# Editing an antibody Fv against a 4Fe-4S ferredoxin-type domain

The binder, an antibody Fv, covered a surface of loops, helices and short stretches of strand on a 4Fe-4S ferredoxin-type domain-containing protein from the Terrabacteria group. All structures and changes in binding described here were computed, and none was measured in the laboratory.

Target sequence: MSHNGLLINYGWCSGCHSCELACRNAHGIPLEQWGIKLTQVGPFKLSEEQTEWDYVPVPTSLCDLCADRVAEGRKPACVHNCLTQCIEYGPLDELMQSMAAKGKKVTVYLP

Starting Fv: VH: EVQLVESGGGVVQPGGSLRLSCVASGFTISDNYINWVRQAPGKGLEWVAFVKGDGSTQYYAESVRGRFTISRDDSKNTVFLQMDSLRPEDTAIYYCAKYNADDDDEPSRAVLQHWGQGTLVTVSS VL: QSALTQPASVSGSPGQSITISCTGTSSEFEYRNRLSWYRQHPGEAPKAIIFDVSKRLSGISNRFSGSKFGNTASLTISGLQAEDEADYYCAALQPKARSLFGGGTKVTVL

Computed backbone of the complex, before any changes:
């Protein structure tokens, strides 16, 4: 069975929280819960010239890869609404190729 | 209809300060990214800063970081750009602009679809 | 350090087609599709005409088309008209949703 997942190129994430809201609206998720939660790494200095400061969308156990939207031929809500297109959806083998092409600050989530 | 109106431009000496306002109508700033883009006389466009409507996310161009501060007042549907320690190279028309709102059938657009008419800031000694 | 290179000027006669190039230097430019085009008439604010490489904004004539191959995006204006005389800017989305503008191209209608 081919596993589908989400690729998250978090180096590109703007920290806009659109993925959280889109997911909540698509699934009717209650206030104080998240299907995908935006987390923050940093800021902290790595050197005088470099600061680590990233926003990382992290799916939770409530994530079903937007099964209903996908069955209708639509993208997952978080993918659809990502300003920087830092979230991708698909089968694992395609995501691994995309990850290699991006090369840095990228993770893959499998529910 | 969506409108953005800038104000607060003027002439100021180097080292001085100005506060620009961007008043929005026809949409709620809390659901949008509001950007500042400037254009020096006879030059091209330069992105300056943006804020996500709830204030949770703000970014600044390196050329203005530490000198400019973006803020907002939701009750007045207004975004502000506080410009401190102004330099002659900050002389420009300052536009506020926004990305289009999200929409179920189209991805969120990364294009500045709505622009104000701009406000002129002149920094001269 | 990213830069978007556009020619300083392009000219054409009424009825001709012209093409404005926008060349990036980042390897990520080749696979990213958050690229837009703006037109600016003298004394006016910029107006978006193309988003996501090739999609026209509502109300934009089909004489405007966009494409992208490798590190170069192109805006083509067919059936050139006097009103097309303006400055044109490409812009690419950067990490953290910053915008990077090209230097601009002055289009002259002869």
């Amino acid at each position: 069975m081919s596993h589908n997942g989400l690729l998250i190129n978090y180096g590109w994430c703007s920290g806009c929280h659109s993925c959280e809201l889109a997911c909540r609206n698509a699934h009717g998720i209650p206030l104080e819960q998240w299907g995908i939660k935006l987390t923050q790494v940093g800021p902290f200095k790595l050197s005088e010239e470099q600061t680590e400061w990233d926003y990382v969308p992290v799916p939770t156990s409530l994530c079903d890869l937007c099964a209903d939207r996908v069955a209708e031929g639509r993208k997952p809500a978080c993918v659809h609404n990502c300003l920087t297109q830092c979230i991708e959806y698909g089968p694992l083998d395609e995501l691994m190729q995309s990850m290699a092409a991006k090369g840095k600050k990228v993770t893959v989530y499998l529910p | 209809e969506v409108q953005l109106v800038e104000s607060g431009g003027g002439v100021v000496q180097p080292g001085g300060s100005l506060r620009l306002s961007c008043v929005a109508s026809g949409f709620t700033i809390s659901d949008n990214y509001i950007n500042w883009v400037r254009q020096a006389p006879g030059k091209g466009l330069e992105w300056v800063a943006f804020v996500k409507g709830d204030g949770s996310t703000q970014y600044y161009a390196e050329s203005v970081r530490g000198r400019f501060t973006i803020s907002r007042d939701d009750s007045k549907n207004t975004v502000f750009l506080q410009m401190d320690s102004l330099r002659p190279e900050d002389t420009a028309i300052y536009y506020c602009a926004k990305y289009n709102a999200d929409d179920d059938d189209e991805p969120s657009r990364a294009v500045l679809q709505h622009w104000g008419q701009g406000t002129l800031v002149t920094v001269s000694s | 350090q990213s830069a978007l290179t556009q020619p300083a000027s392009v000219s054409g006669s009424p009825g001709q087609s012209i093409t404005i190039s926008c060349t990036g230097t980042s390897s990520e430019f080749e696979y990213r599709n958050r690229l837009s085009w703006y037109r600016q008439h003298p004394g006016e604010a910029p107006k978006a005409i193309i988003f996501d490489v090739s999609k026209r904004l509502s109300g934009i004539s089909n004489r405007f088309s966009g494409s992208k191959f490798g590190n170069t995006a192109s805006l083509t204006i067919s059936g050139l008209q006097a009103e097309d005389e303006a400055d044109y800017y490409c812009a690419a989305l950067q990490p953290k949703a910053r915008s990077l503008f090209g230097g601009g191209t002055k289009v002259t209608v002869l």

Numbering runs sequentially along each chain rather than following an antibody scheme. Binder residues are marked VH or VL, and all other residues belong to the target.

In the starting model, VL met the target at N9, G11 to C13, D54 and C82 to Q85, while VH reached S14, C16, H80 and L83. Each trial was compared with the parent sequence, the best design up to that point.

## 1. VH S108→T

In the VH S108→T variant, predicted recognition of the target was poorer than in the parent sequence. The CDR-H3 serine had only grazed H80, N81 and L83, whereas threonine, with its extra methyl group, rested against L83. Elsewhere, VL E28 lost its hydrogen bond and packing with W12, which may have outweighed the local gain. The edit was dropped.

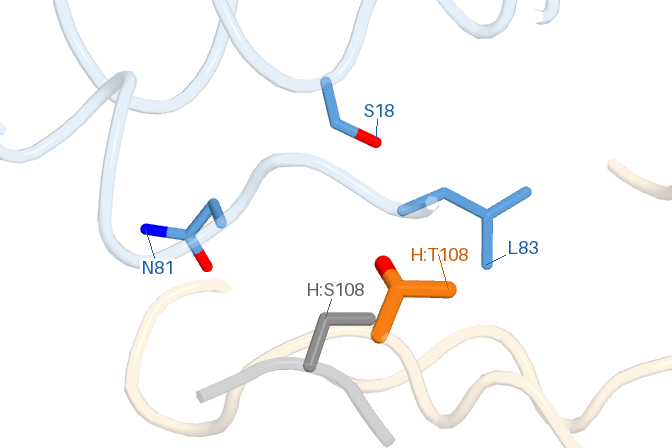
VH S108→T near target S18, N81 and L83, with the old side chain gray, the new one orange and target residues blue. Throughout, dashed lines are the polar contacts of just the one model drawn; a bond that most other predictions lack is treated as absent in the text.

## 2. VL K96→N

With VL K96→N introduced, predicted affinity fell sharply, and the complex could no longer be modelled reliably. The CDR-L3 lysine had formed a salt bridge with target D54 and hydrogen bonds to the backbone of G11 and C13, while its own backbone paired with that of W12. Asparagine is shorter and uncharged, so it probably could not bridge these sites. Lysine was retained.

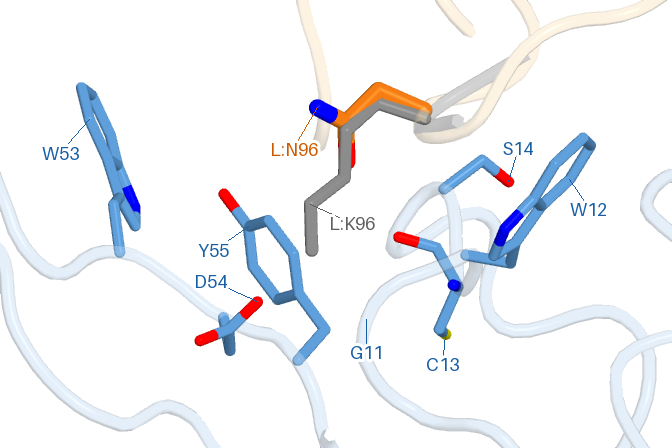
VL K96→N, superimposed on the parent pose, beside target G11, W12, C13 and D54.

## 3. VH D54→G/P107→G/S108→T

VH D54→G/P107→G/S108→T was predicted to improve affinity. In CDR-H2, VH D54 had made no consistent contact, and its replacement just brushed H17. In CDR-H3, VH G107 exchanged the proline's packing against H80 for a backbone hydrogen bond to that residue, and VH T108 again lay against L83.

Glycine is flexible and has the backbone NH that proline lacks, which may have let the loop settle differently. The threonine had been unfavorable alone, so the gain apparently required at least one of the glycine edits. All three edits entered the parent sequence.

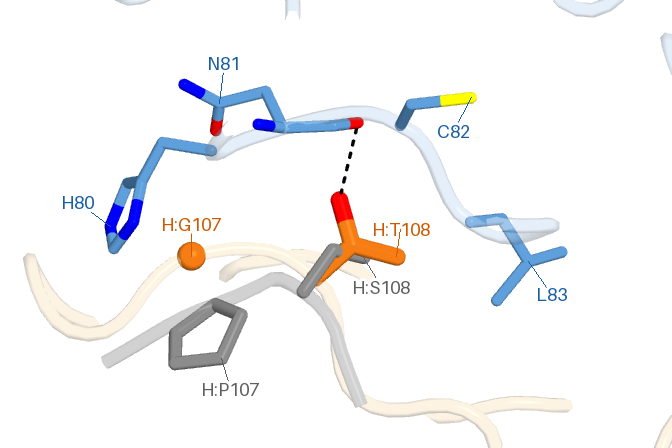
VH P107→G/S108→T beside target H80, N81, C82 and L83.

## 4. VH D102→Q and VL R32→F

In the VH D102→Q and VL R32→F variant, predicted recognition was about equal to that of the parent sequence. VH Q102 lightly touched N81, where the aspartate had lacked a regular partner. VL F32 kept the arginine's packing against W12 and gave up its hydrogen bond to N9, but also removed a positive charge close to target K102. These effects may have offset each other. VL E28 lost its hydrogen bond to W12, and neither edit was kept.

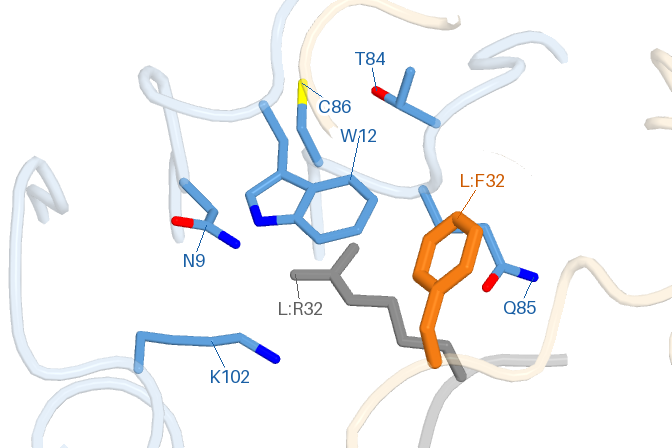
VL R32→F among target N9, W12, Q85 and K102.

## 5. VH D102→E/A110→L and VL R34→S

With VH D102→E/A110→L and VL R34→S introduced, computed affinity fell steeply. VH E102 remained out of contact, and VH L110 pressed against L83, which alanine had only skimmed. VL R34 had hydrogen-bonded to the backbone of C82 and L83 and lain along Q85, but the much shorter serine scarcely reached Q85.

CDR-H3 gained hydrogen bonds to H80 and K75, while VL E28 lost its contacts with W12 and VL R32 its bond to N9. Removal of the arginine was a plausible cause of the decline, although it was not isolated. The variant was discarded.

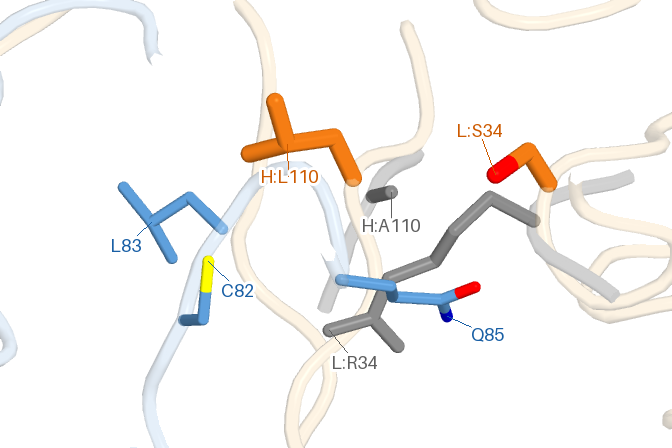
VH A110→L and VL R34→S near target C82, L83 and Q85.

## 6. VL K96→T

VL K96→T was predicted to weaken affinity greatly, leaving no dependable binding arrangement. Like asparagine, threonine is polar but lacks the length and charge that had linked the lysine to target D54 and the G11 and C13 backbone. Together, these substitutions suggested that hydrogen-bonding capacity alone was insufficient here. Lysine again stayed.

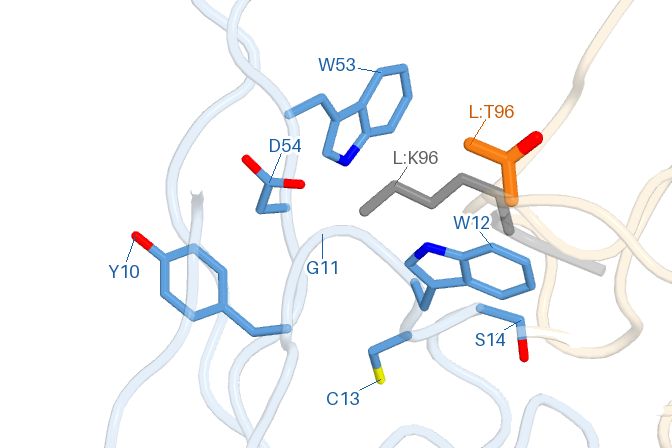
VL K96→T, superimposed on the parent pose, with target G11, W12, C13 and D54.

## 7. VH D102→L

In the VH D102→L variant, modelled recognition roughly matched that of the parent sequence. Leucine nestled against L21 and N81, which the aspartate had not engaged. VH K52 gained a hydrogen bond to the C16 backbone, and VL E28 lost its bond to W12. The added nonpolar contact thus brought no net benefit, and the edit was not adopted.

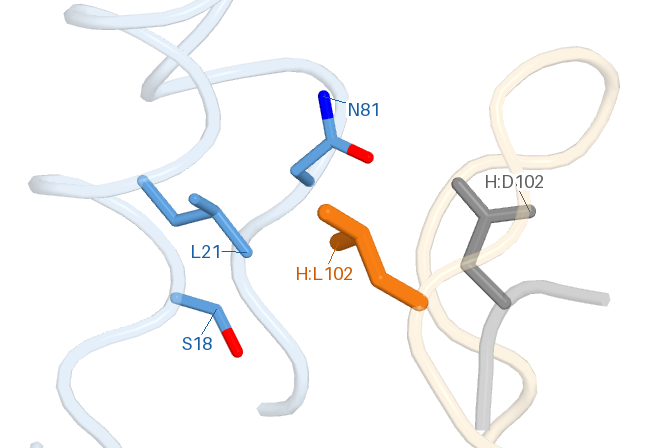
VH D102→L near target S18, L21 and N81.

## 8. VH Y99→H and VL Y31→W

With VH Y99→H and VL Y31→W introduced, predicted affinity dropped substantially. VH Y99 had leaned against L83, a contact that the smaller, more polar histidine did not maintain. Neither aromatic residue at VL 31 engaged the target consistently.

VL A97 gained contact with L83, but VH T108 lost it, and the hydrogen bonds of VH G107 to H80 and VL E28 to W12 disappeared. Disturbed packing around L83 offered a likely explanation, though an indirect effect of the tryptophan could not be excluded. Both edits were rejected.

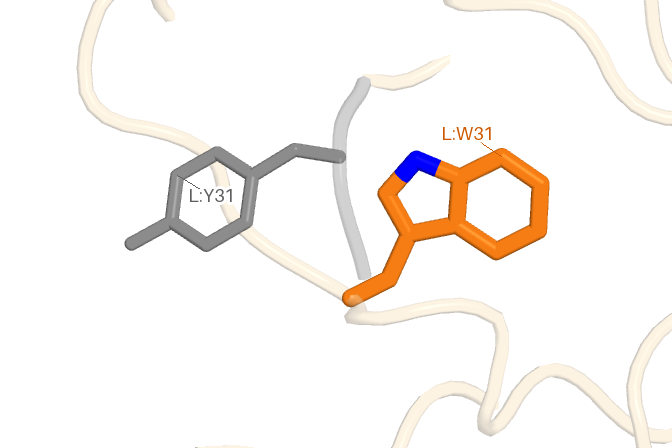
VL Y31→W, with the parent binder superimposed on the variant pose and no target residue near enough to show.

## 9. VH T57→V/E106→D

VH T57→V/E106→D was predicted to strengthen binding. In CDR-H2, VH T57 had lain at the fringe of S14 and Y55, whereas valine sat against G15. Valine replaces threonine's hydroxyl with a methyl group, which may suit the exposed backbone of a glycine. Either acidic residue at VH 106 only brushed H80. The contacts therefore pointed toward the valine, but the edits were not separated, and both were carried forward.

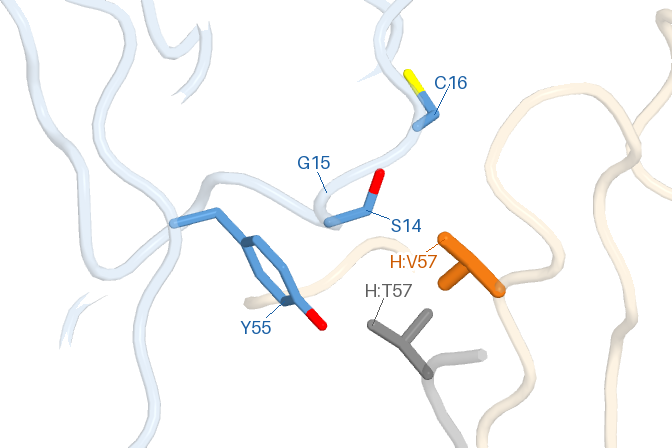
VH T57→V beside target S14, G15, C16 and Y55.

## 10. VH K52→H

In the VH K52→H variant, predicted recognition improved over the parent sequence. Histidine preserved the lysine's contact with C16, and nearby VH V57 gained packing against Y55. A compact, mostly uncharged ring may have fitted this cysteine-containing loop better than a flexible, charged chain, allowing CDR-H2 to seat more closely. This variant became the parent sequence.

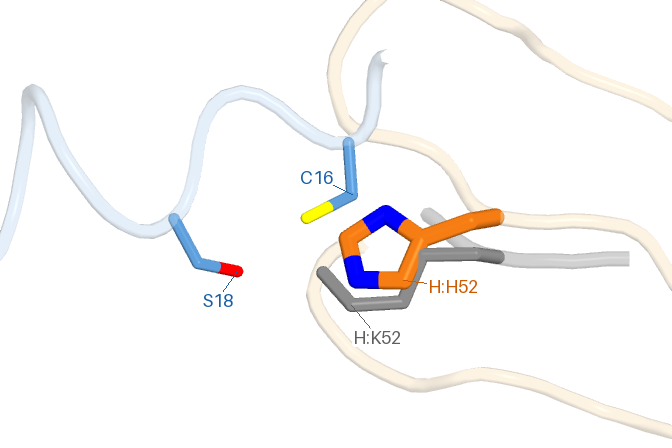
VH K52→H next to target C16 and S18.

## 11. VH Y33→H

With VH Y33→H introduced, computed affinity fell. In CDR-H1, histidine retained the tyrosine's hydrogen bond to S14 and its contacts with C16 and L83, but no longer packed closely with S14. Packing of VH A110 against L83 and of VL K96 against S14 also disappeared. The larger tyrosine ring probably filled the space between these target loops better, and it was retained.

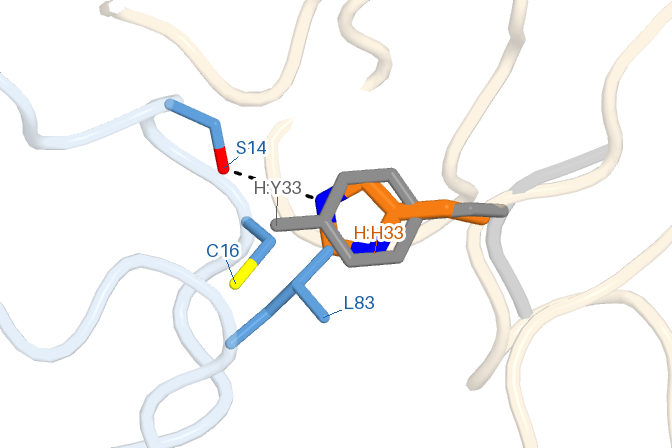
VH Y33→H among target S14, C16 and L83.

## 12. VH A110→W and VL R34→L

VH A110→W and VL R34→L together were predicted to weaken affinity markedly. Tryptophan contacted L83, as alanine already did in this parent sequence. Leucine preserved the arginine's packing with Q85 but could not hydrogen-bond to the L83 backbone. VH Y59 also lost its bond to the S14 backbone, and VL L93 its contact with L83. Crowding by tryptophan, loss of the arginine or both could have been responsible, and neither edit was kept.

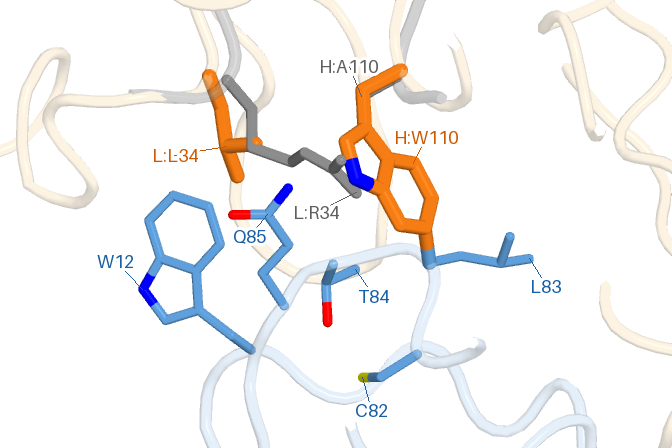
VH A110→W and VL R34→L near target C82, L83, T84 and Q85.

## 13. VH D106→E/G107→P/T108→P

In the VH D106→E/G107→P/T108→P variant, predicted recognition was essentially that of the parent sequence. VH 106 stayed at the margin of H80, while VH P107 rested against this histidine, which glycine by now only grazed. VH P108 kept the threonine's packing with N81 and L83 but, lacking an NH, lost the backbone hydrogen bond with H80. Added packing or loop rigidity may have compensated. The parent sequence was left unchanged.

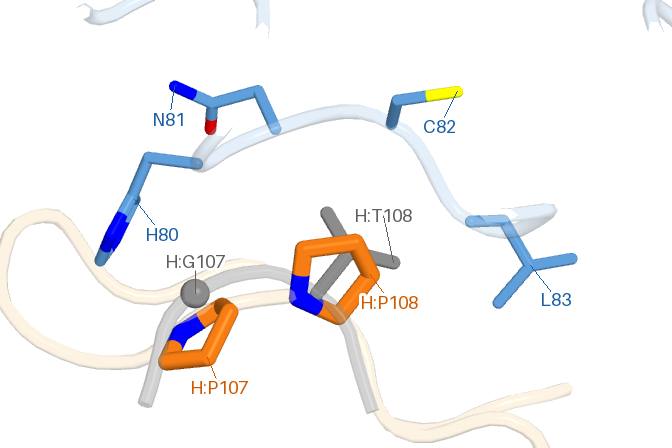
VH G107→P/T108→P along target H80, N81, C82 and L83.

## 14. VH T108→Y and VL R34→H/P95→Y

With VH T108→Y and VL R34→H/P95→Y introduced, modelled affinity declined. VH Y108 reproduced the threonine's contacts with H80, N81 and L83, and VL Y95 lay against W12 as proline had. VL H34 lost the arginine's bond to the L83 backbone and only skimmed W12, T84 and Q85.

Packing of VH V57 with Y55 and VH A110 with L83 was also lost, as was the VL E28 bond to W12. The larger rings thus found no new partners to offset these losses, and the edits were dropped.

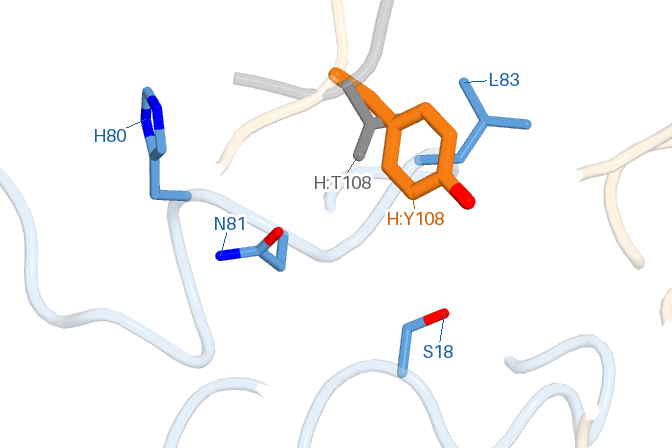
VH T108→Y near target S18, H80, N81 and L83.

## 15. VH D31→R and VL R34→K/P95→R

VH D31→R and VL R34→K/P95→R were predicted to reduce affinity severely. VH R31 made fuller contact with L21 than aspartate had, and VL R95 stayed against W12. VL K34 kept the positive charge and the Q85 contact but not the bond to the L83 backbone, which may require arginine's longer reach and guanidinium group.

VL E30 and VL Y31 gained contact with W12 as VL E28 lost it, and VL R32 lost its bond to N9, suggesting that CDR-L1 had shifted. No single edit could be blamed, and none was kept.

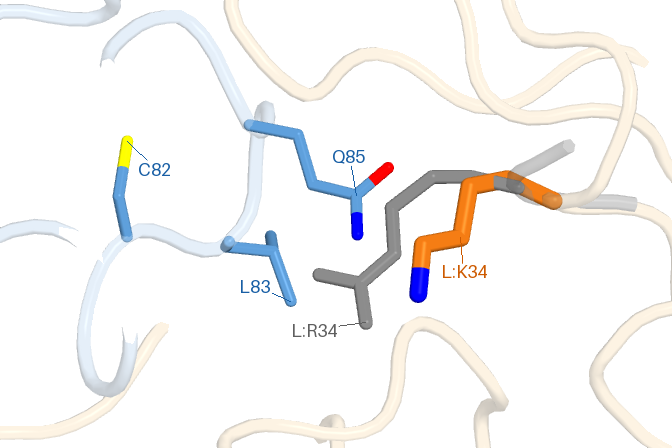
VL R34→K beside target C82, L83 and Q85.

## Final design and target preferences

The best design came from trial 10 and carried VH K52→H/D54→G/T57→V/E106→D/P107→G/S108→T, with VL unchanged. Its interface was modelled with confidence, and its predicted binding was far better than that of the starting Fv.

Final Fv: VH: EVQLVESGGGVVQPGGSLRLSCVASGFTISDNYINWVRQAPGKGLEWVAFVHGGGSVQYYAESVRGRFTISRDDSKNTVFLQMDSLRPEDTAIYYCAKYNADDDDDGTRAVLQHWGQGTLVTVSS VL: QSALTQPASVSGSPGQSITISCTGTSSEFEYRNRLSWYRQHPGEAPKAIIFDVSKRLSGISNRFSGSKFGNTASLTISGLQAEDEADYYCAALQPKARSLFGGGTKVTVL

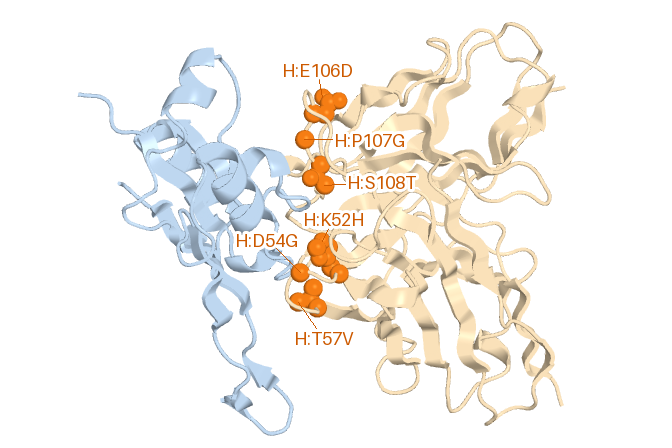
The final complex, with the target pale blue, the binder pale orange and side chains that differ from the start shown as orange spheres.

The predictions most clearly favored lysine at VL 96, reaching target D54 and the backbone around C13. They also supported arginine at VL 34 for the L83 backbone: every variant replacing it fared worse, although each carried other edits.

Around target L83, the predictions favored tyrosines at VH 33 and, less directly, VH 99, alongside VH T108, VH A110 and VL L93. The S14 to C16 loop and Y55 suited histidine at VH 52 and probably valine at VH 57, with VH Y33 and VH Y59 hydrogen-bonding to S14. W12 was covered by VL E28, VL R32 and VL P95.

VH 102 and VH 106 to 108 appeared more tolerant, depending on their context. The changes to avoid, according to the predictions, were short neutral residues at VL 96 and histidine at VH 33. With less certainty, they also argued against replacing VL R34, VL P95 or VH Y99, or enlarging VH A110.